# Designing a minibinder against a VRR-NUC domain-containing protein

A tryptophan on a β-strand sits amid this site on a VRR-NUC domain-containing protein, with methionines beside it and arginines toward the edge. The 86-residue binder lays its first two helices across this surface.

Target sequence: MVGPQMRGCDMTRRETYIEAKVCHYAHNKGWRQRKMQFIGRRGCPDRWFMRANGELIIIEFKDPNGKLSPHQRREVNWLKDHGFNAHVVDSIEQGRAIFDEWDAEPEE

Starting binder: QSEADIEFAFDIIETILKVLIREGVAEDPKAFREALMIGVRAAAPFLFDGEPGSLDRIRREIAPHLSKSHQDALISELRELRREHQ

A model of the two together, with the target as the first chain:
Amino acid sequence: MVGPQMRGCDMTRRETYIEAKVCHYAHNKGWRQRKMQFIGRRGCPDRWFMRANGELIIIEFKDPNGKLSPHQRREVNWLKDHGFNAHVVDSIEQGRAIFDEWDAEPEE
Amino acid sequence: QSEADIEFAFDIIETILKVLIREGVAEDPKAFREALMIGVRAAAPFLFDGEPGSLDRIRREIAPHLSKSHQDALISELRELRREHQ
Repeated sequence: MVGPQMRGCDMTRRETYIEAKVCHYAHNKGWRQRKMQFIGRRGCPDRWFMRANGELIIIEFKDPNGKLSPHQRREVNWLKDHGFNAHVVDSIEQGRAIFDEWDAEPEE
Repeated sequence: QSEADIEFAFDIIETILKVLIREGVAEDPKAFREALMIGVRAAAPFLFDGEPGSLDRIRREIAPHLSKSHQDALISELRELRREHQ
């Protein structure tokens, strides 16, 4: 008889793996990061990346098969609409590209 | 660069976020963004061997963007955080 214990969600482990690889990539480019806690708000993006000169990138990591909750989508869009560099990332390649494109942006 | 300094830098940002949200500053997105980015710039030296930012500098830079009551709330919480860090 099969036990009642459910397997861990592959989506959670895959999301954690994507996050770890992107955080490592960002660290090698000089970024420091932390999972931030927002008291009184739900769905706020988890990881805040900071680098010299007050550079800030905000990322919500998701498994490719995962969906943003309505709260998460609203918060990411609010941040984008108000000038923050906020992203939803569901792959290692996408996450790396964010940091590559930041470094490649021309300064006017 | 010690992990304690890095942790303190992010604690500064998290404290600013909590105060801005608690005081309703998020209803003014321009003021919210300006105050938060001032905090991010003040915290950055802790990440990269800079000198700790001063509370006087933070207050001076945020003064054009926040009411006196919001300034006082923010500086009060940051002062407490700094005391606990030391």

All structures and outcomes here are computed predictions, plausible but not checked by experiment. Mutations are always in the binder, and each variant is made from and compared with the parent, the best design so far.

## 1. F10V, E14W, L17Q

On binder helix 1, Phe10 lies against target Arg32, Gln33, Arg34, Met36 and Met50. Glu14 pairs with target Arg34 and hydrogen-bonds to the Gln37 backbone, while Leu17 touches target Phe38 and Trp48. As modelled, the variant seems a far weaker binder. It has no reliable placement, perhaps because nonpolar packing and a salt bridge go together.

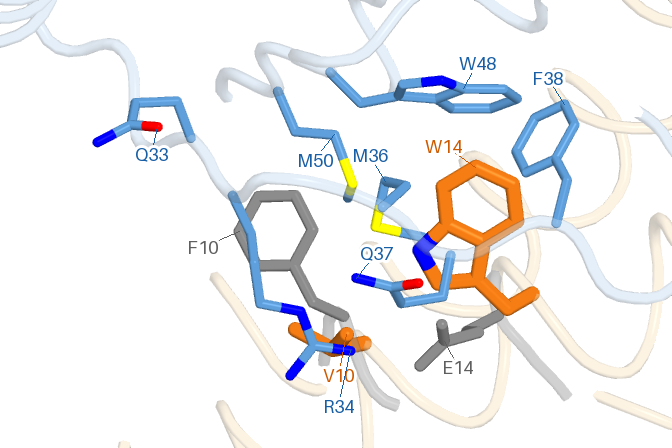
F10V and E14W on the parent's pose, with old side chains gray, new ones orange, and target residues, including Arg34 and Met36, blue. These views use one predicted model apiece and draw its polar contacts as dashes; only those that persist from model to model count as bonds in the text.

## 2. F10T, V40M, A44D

Phe10 changes along with two helix 2 residues: Val40, which meets target Met50, Gly54 and Leu56, and Ala44, which grazes the surface around target Asn53. Think of this as a large predicted downgrade. No dependable complex emerges; losing the ring and crowding helix 2 could both contribute.

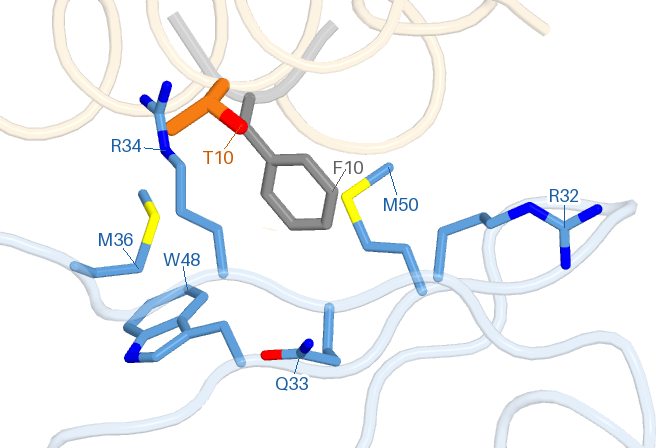
F10T on the parent's pose, near target Arg32, Arg34 and Met50.

## 3. F10Y, A44D

Phe10, lying across the target's strands, gains a hydroxyl, and the lightly touching Ala44 gains a charge. The predicted call is sharply reduced binding. Tyr10 keeps most of the packing and hydrogen-bonds to the target's Arg32 backbone, as Asp44 does to its Asn53 backbone. These bonds may not repay the cost of stripping water from the polar groups.

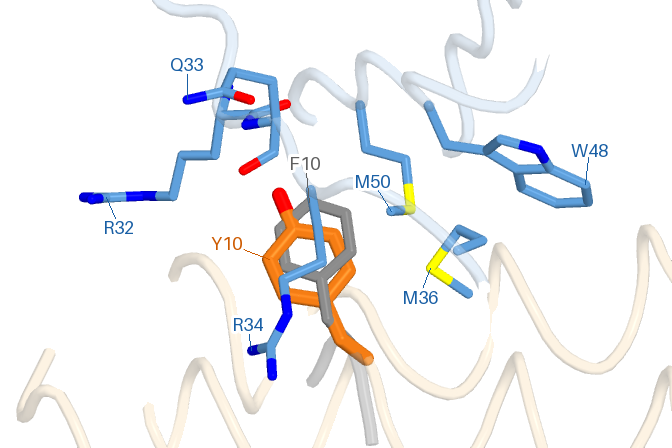
F10Y among target Arg32, Gln33, Met36 and Met50.

## 4. L36I, D49G

In helix 2, Leu36 rests on target Trp48 and Phe84, while Asp49 has no lasting contact. The model indicates a probable improvement, and this becomes the parent. Ile36 touches the same rings, and binder Ala26 gains target Trp78. Isoleucine's branching may fit better, though its effect cannot be separated from that of D49G.

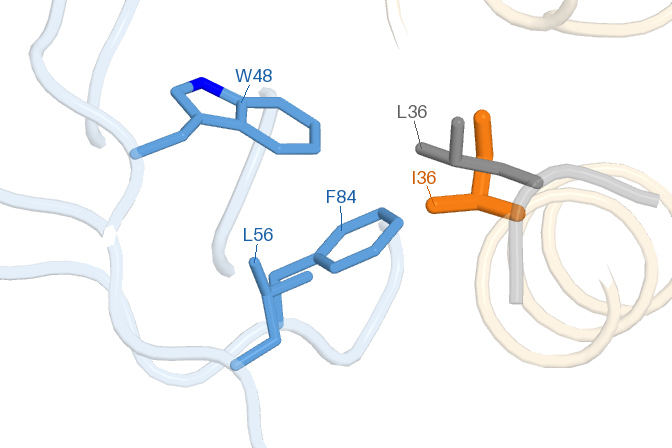
L36I beside target Trp48, Leu56 and Phe84.

## 5. F10V, I36E, F48L

Phe10 covers the strands, Ile36 meets target Trp48 and Phe84, and Phe48, late in helix 2, touches target Arg32, Arg51 and Ala52. The mutations are predicted to hurt binding badly. The pose becomes uncertain, plausibly because two rings disappear and a carboxylate faces an aromatic patch.

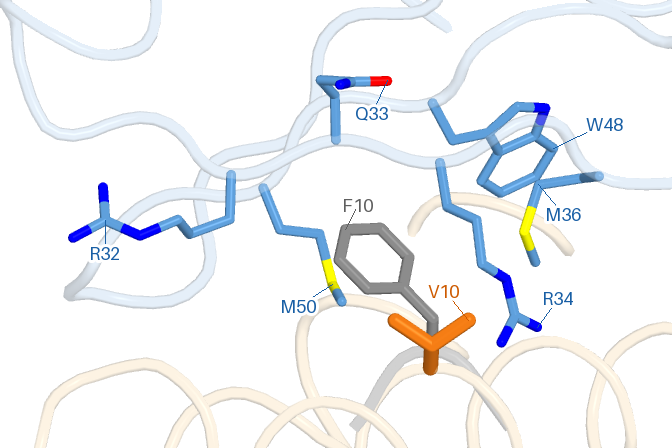
F10V on the parent's pose, near target Arg34, Met36 and Met50.

## 6. D11S, E14V, M37V

Binder Asp11 and Glu14 both form salt bridges with target Arg34, and binder Met37 touches target Leu56. Relative to the parent, the computed interaction is much weaker. The model cannot place the binder reliably, and removing two partners of one arginine is a likely cause.

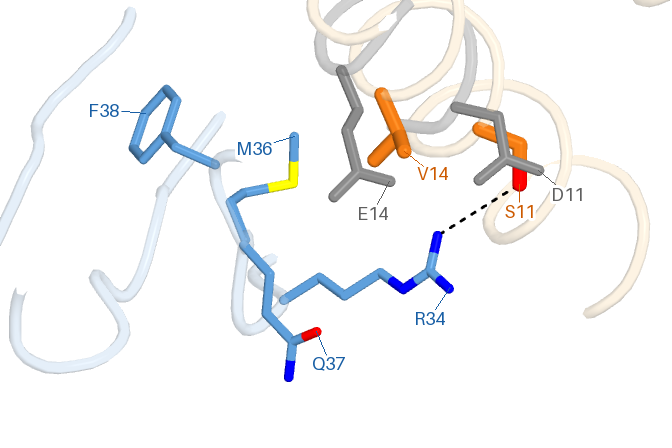
E14V and D11S near target Arg34, Met36 and Gln37.

## 7. I6E, L17A, I36M

Ile6 brushes target Arg32, Leu17 touches target Ile39 and Trp48, and Ile36 sits on target Trp48 and Phe84. The modelled variant seems about as good a binder as the parent, which stays. Glu6 forms a salt bridge with target Arg32, Ala17 meets target Phe38, and binder Met36 keeps both aromatic partners. The changes may each be tolerated, or may offset one another.

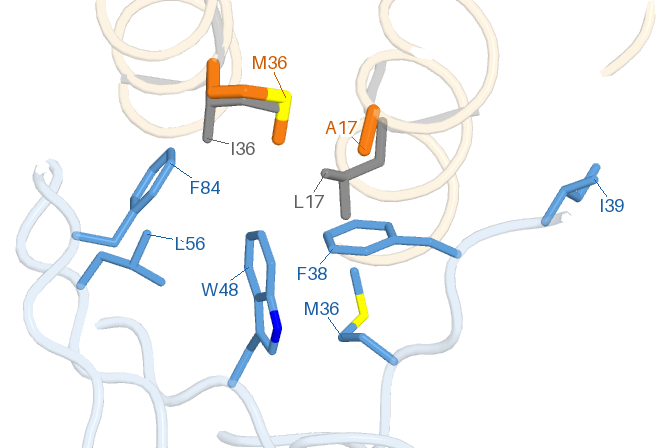
I36M and L17A with target Phe38, Trp48 and Phe84.

## 8. A9V, D11E, V40F

Ala9 skims target Met50, Asp11 pairs with target Arg34, and Val40 nestles by target Gly54. Expect a major downgrade in binding. There is no trustworthy pose; all three side chains grow and may hold the helices off the surface.

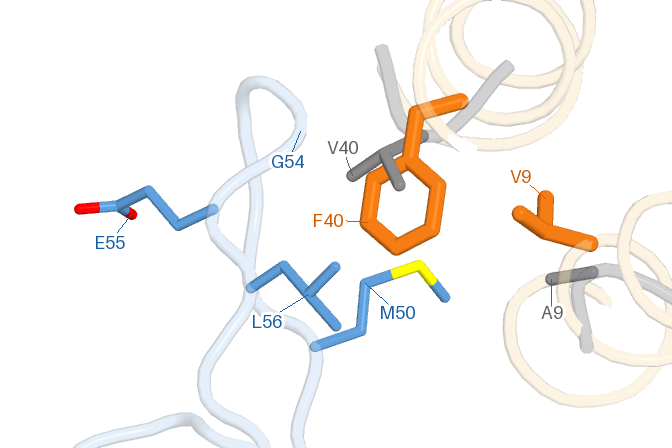
V40F and A9V near target Met50, Gly54 and Leu56.

## 9. D11E, R41L

Asp11 bridges to target Arg34, whereas binder Arg41, in helix 2, hardly reaches target Gly54. The prediction is greatly reduced binding, with no settled placement. Glutamate keeps the charge, so the salt bridge may depend on side-chain length, or binder Arg41 may matter in a way its contacts do not show.

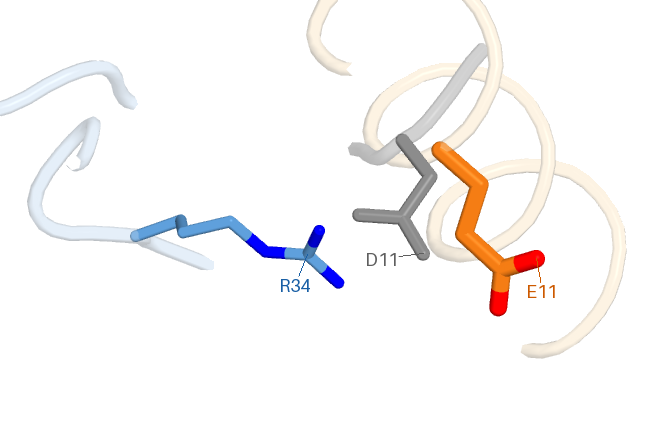
D11E beside target Arg34.

## 10. F10W, I21F, V40N

Phe10 and Val40 share target Met50, while Ile21, in helix 1, has no regular partner. The model points to a probable impairment, though not a drastic one. Trp10 adds target Trp48, Phe21 reaches target Phe38 and Arg41, and Asn40 bonds to the target's Gly54 backbone. However, binder Ile13 loses target Met36 and Trp48, suggesting that added bulk displaces existing packing.

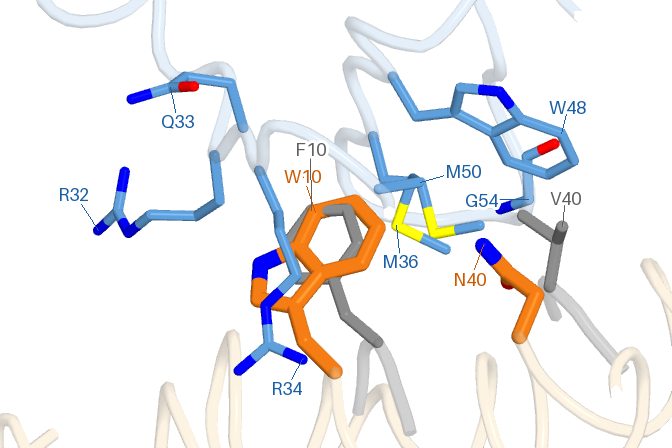
F10W and V40N with target Trp48, Met50 and Gly54.

## 11. D11Y, E14M

Both acids pair with target Arg34, and Glu14 also bonds to the target's Gln37 backbone. Replacing them is expected to hurt binding severely. Tyr11 finds no stable partner, and Met14 retains only target Met36. Binder Glu3 picks up the arginine, but apparently cannot stand in for the original pair.

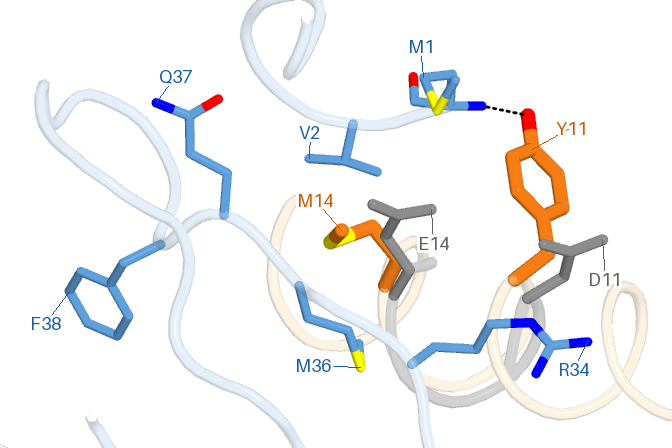
E14M and D11Y near target Arg34, Met36 and Gln37.

## 12. R33H, A35V, R60A

Arg33, in helix 2, lies along target His82, Gly83 and Phe84 and bonds to the Gly83 backbone. Nearby Ala35 and helix 3's Arg60 make no sustained target contact. The predicted interaction is stronger than the parent's, so all three mutations are kept. His33 preserves the arginine's contacts, the other two stay off the interface, and binder Ala44 gains target Ala52. These contacts do little to explain the gain.

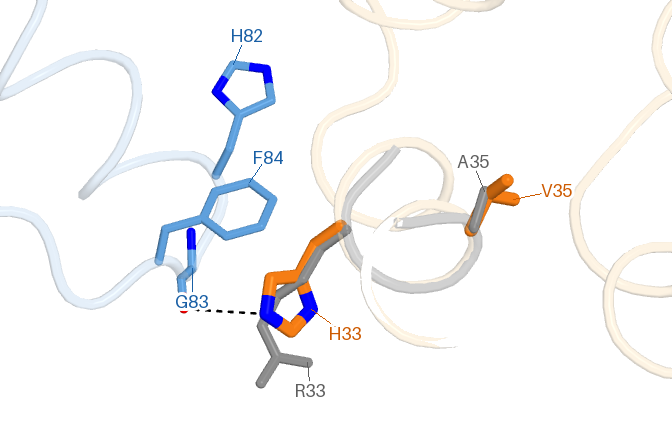
R33H and A35V with target His82, Gly83 and Phe84.

## 13. Q1R, E7F, F10L, E14L

Terminal Gln1 is free, Glu7 and Glu14 pair with target Arg34, and Phe10 spans the strands. In the model, this looks a far weaker binder. Arg1 and Phe7 hold no contact, Leu10 touches only target Arg34, and Leu14 only target Met36. Even the unchanged Asp11 loses its salt bridge, suggesting that the ring and acids support one another.

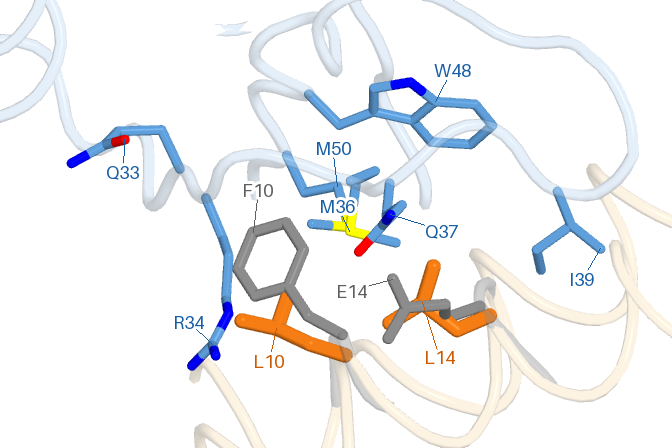
F10L and E14L near target Arg34, Met36 and Trp48.

## 14. L17K, A26I, H33Y

Leu17 touches target Trp48, loop residue Ala26 meets target Trp78 and His82, and His33 lies against target His82 through Phe84. This amounts to a steep predicted downgrade. The binder shifts: Lys17 bonds to the target's Gln37 backbone, Ile26 to its Arg41 and Tyr33 to its Glu75. Binder Phe10 and Ile13 both lose target Met36, so new edge contacts seem to cost central packing.

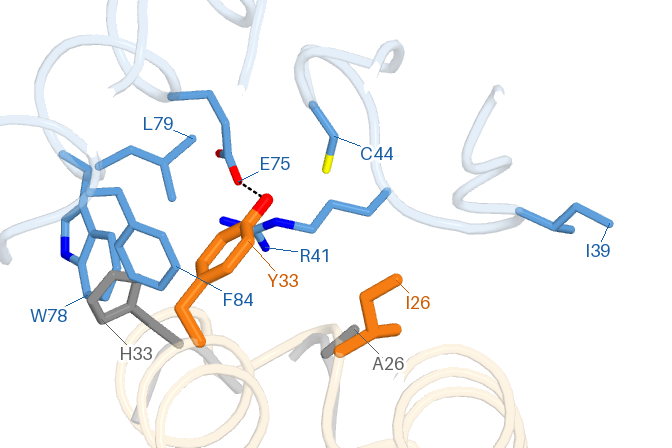
H33Y and A26I, with the parent laid onto the new pose, near target Arg41, Glu75 and Trp78.

## 15. A4R, L17A, P45A, G53L

Of these binder residues, only Leu17 consistently touches the target, at Trp48. The predicted call is enhanced binding, and the variant becomes the parent. Ala17 and Ile21 meet target Phe38, and Gln1 bonds to target Arg32. The other mutated residues remain off the interface. L17A also appears in the neutral variant 7, so its companions may matter; replacing proline, for example, could steady helix 2.

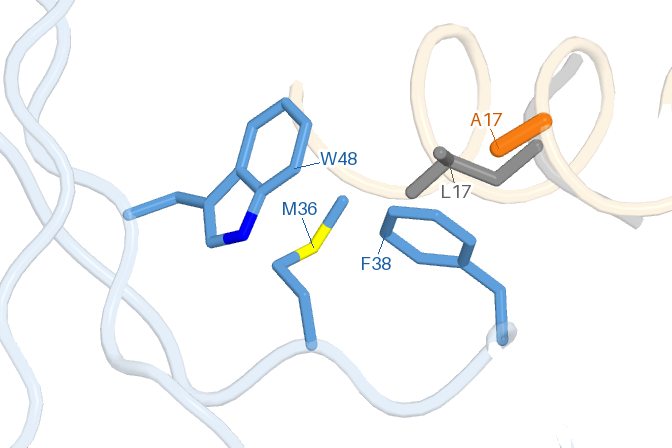
L17A with target Met36, Phe38 and Trp48.

## 16. F10R, F32H, A44R

Phe10 and Ala44 both touch target Met50, while Phe32, in helix 2, sits among target Trp78, His82 and Phe84. Severe impairment is the modelled result. No convincing pose remains, probably because charged or polar groups now face largely nonpolar surfaces.

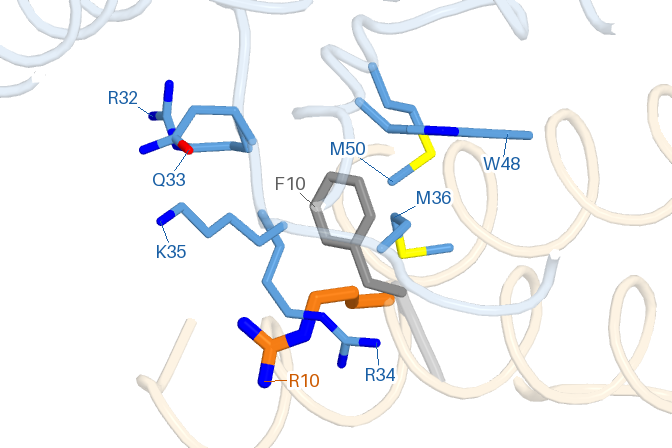
F10R on the parent's pose, near target Arg32, Arg34 and Met50.

## 17. I36L, A44L

Ile36 contacts target Trp48 and Phe84, and Ala44 contacts target Met50. The pair is predicted to do great harm to binding. Leu44 reaches target Gly54 and Leu56, while Leu36 loses its hold on both rings. Leucine at 36 packs there in the starting design, so the likelier cause is bulk at 44 levering helix 2 away.

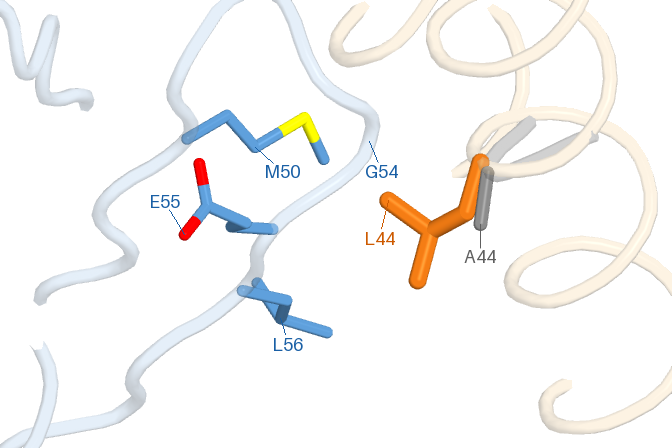
A44L, with the parent laid onto the new pose, near target Met50, Gly54 and Leu56.

## 18. F10Q, H33T, F48V

Binder Phe10 and Phe48 share target Arg32 and Met50, and His33 now bonds to the target's His82 backbone. Compared with the parent, the computed interaction is far weaker. Placement is unreliable, plausibly because smaller side chains cannot cover what the three rings do.

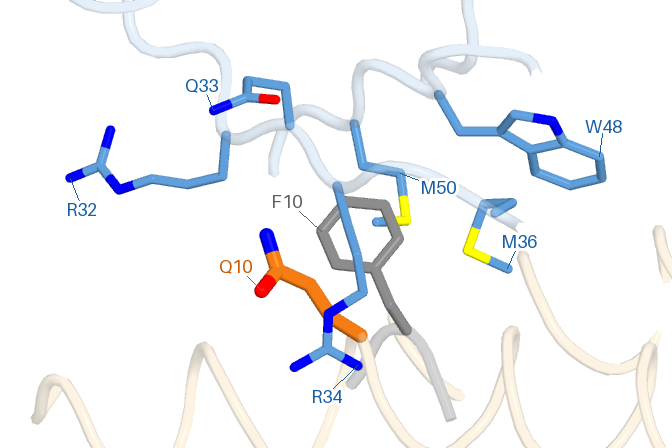
F10Q among target Arg32, Met36, Trp48 and Met50.

## The resulting design

Variant 15 is the best overall and is predicted to bind far better than the start. It carries A4R, L17A, R33H, A35V, L36I, P45A, D49G, G53L and R60A.

Final binder: QSERDIEFAFDIIETIAKVLIREGVAEDPKAFHEVIMIGVRAAAAFLFGGEPLSLDRIRAEIAPHLSKSHQDALISELRELRREHQ

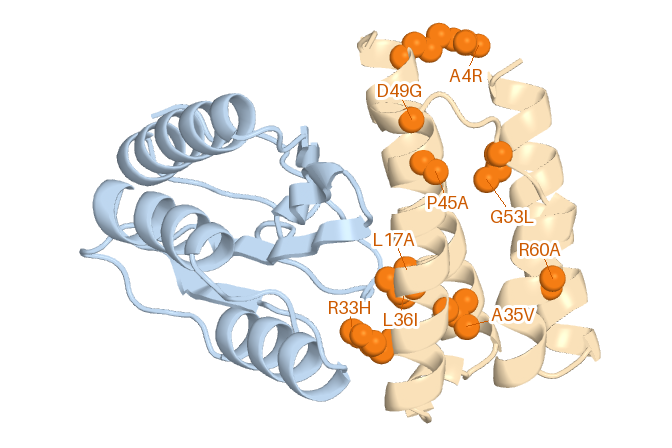
The final complex, with the target pale blue, the binder pale orange and side chains that differ from the start as orange spheres.

## What this target wants

On binder helix 1, the predictions favor phenylalanine at 10 and isoleucine at 13 over target Met36, Trp48 and Met50. Every variant replacing Phe10 fares worse, although none changes it alone. They also favor Glu7, Asp11 and Glu14 around target Arg34, with the clearest evidence for Asp11 and Glu14 as a pair. Position 17 can be as small as alanine.

On helix 2, the favored pattern is Phe32 and a nonpolar residue such as Ile36 against the target's aromatic patch around Phe84, with histidine or arginine at 33. Compact Val40 and Ala44 lie close to target Met50, and Phe48 covers target Arg32, Arg51 and Ala52.

The predictions argue against removing the acids, putting charges on the nonpolar center, enlarging positions 40 and 44, or trading central packing for peripheral hydrogen bonds. Each predicted gain preserves the core and combines one interface mutation with changes outside the contact surface.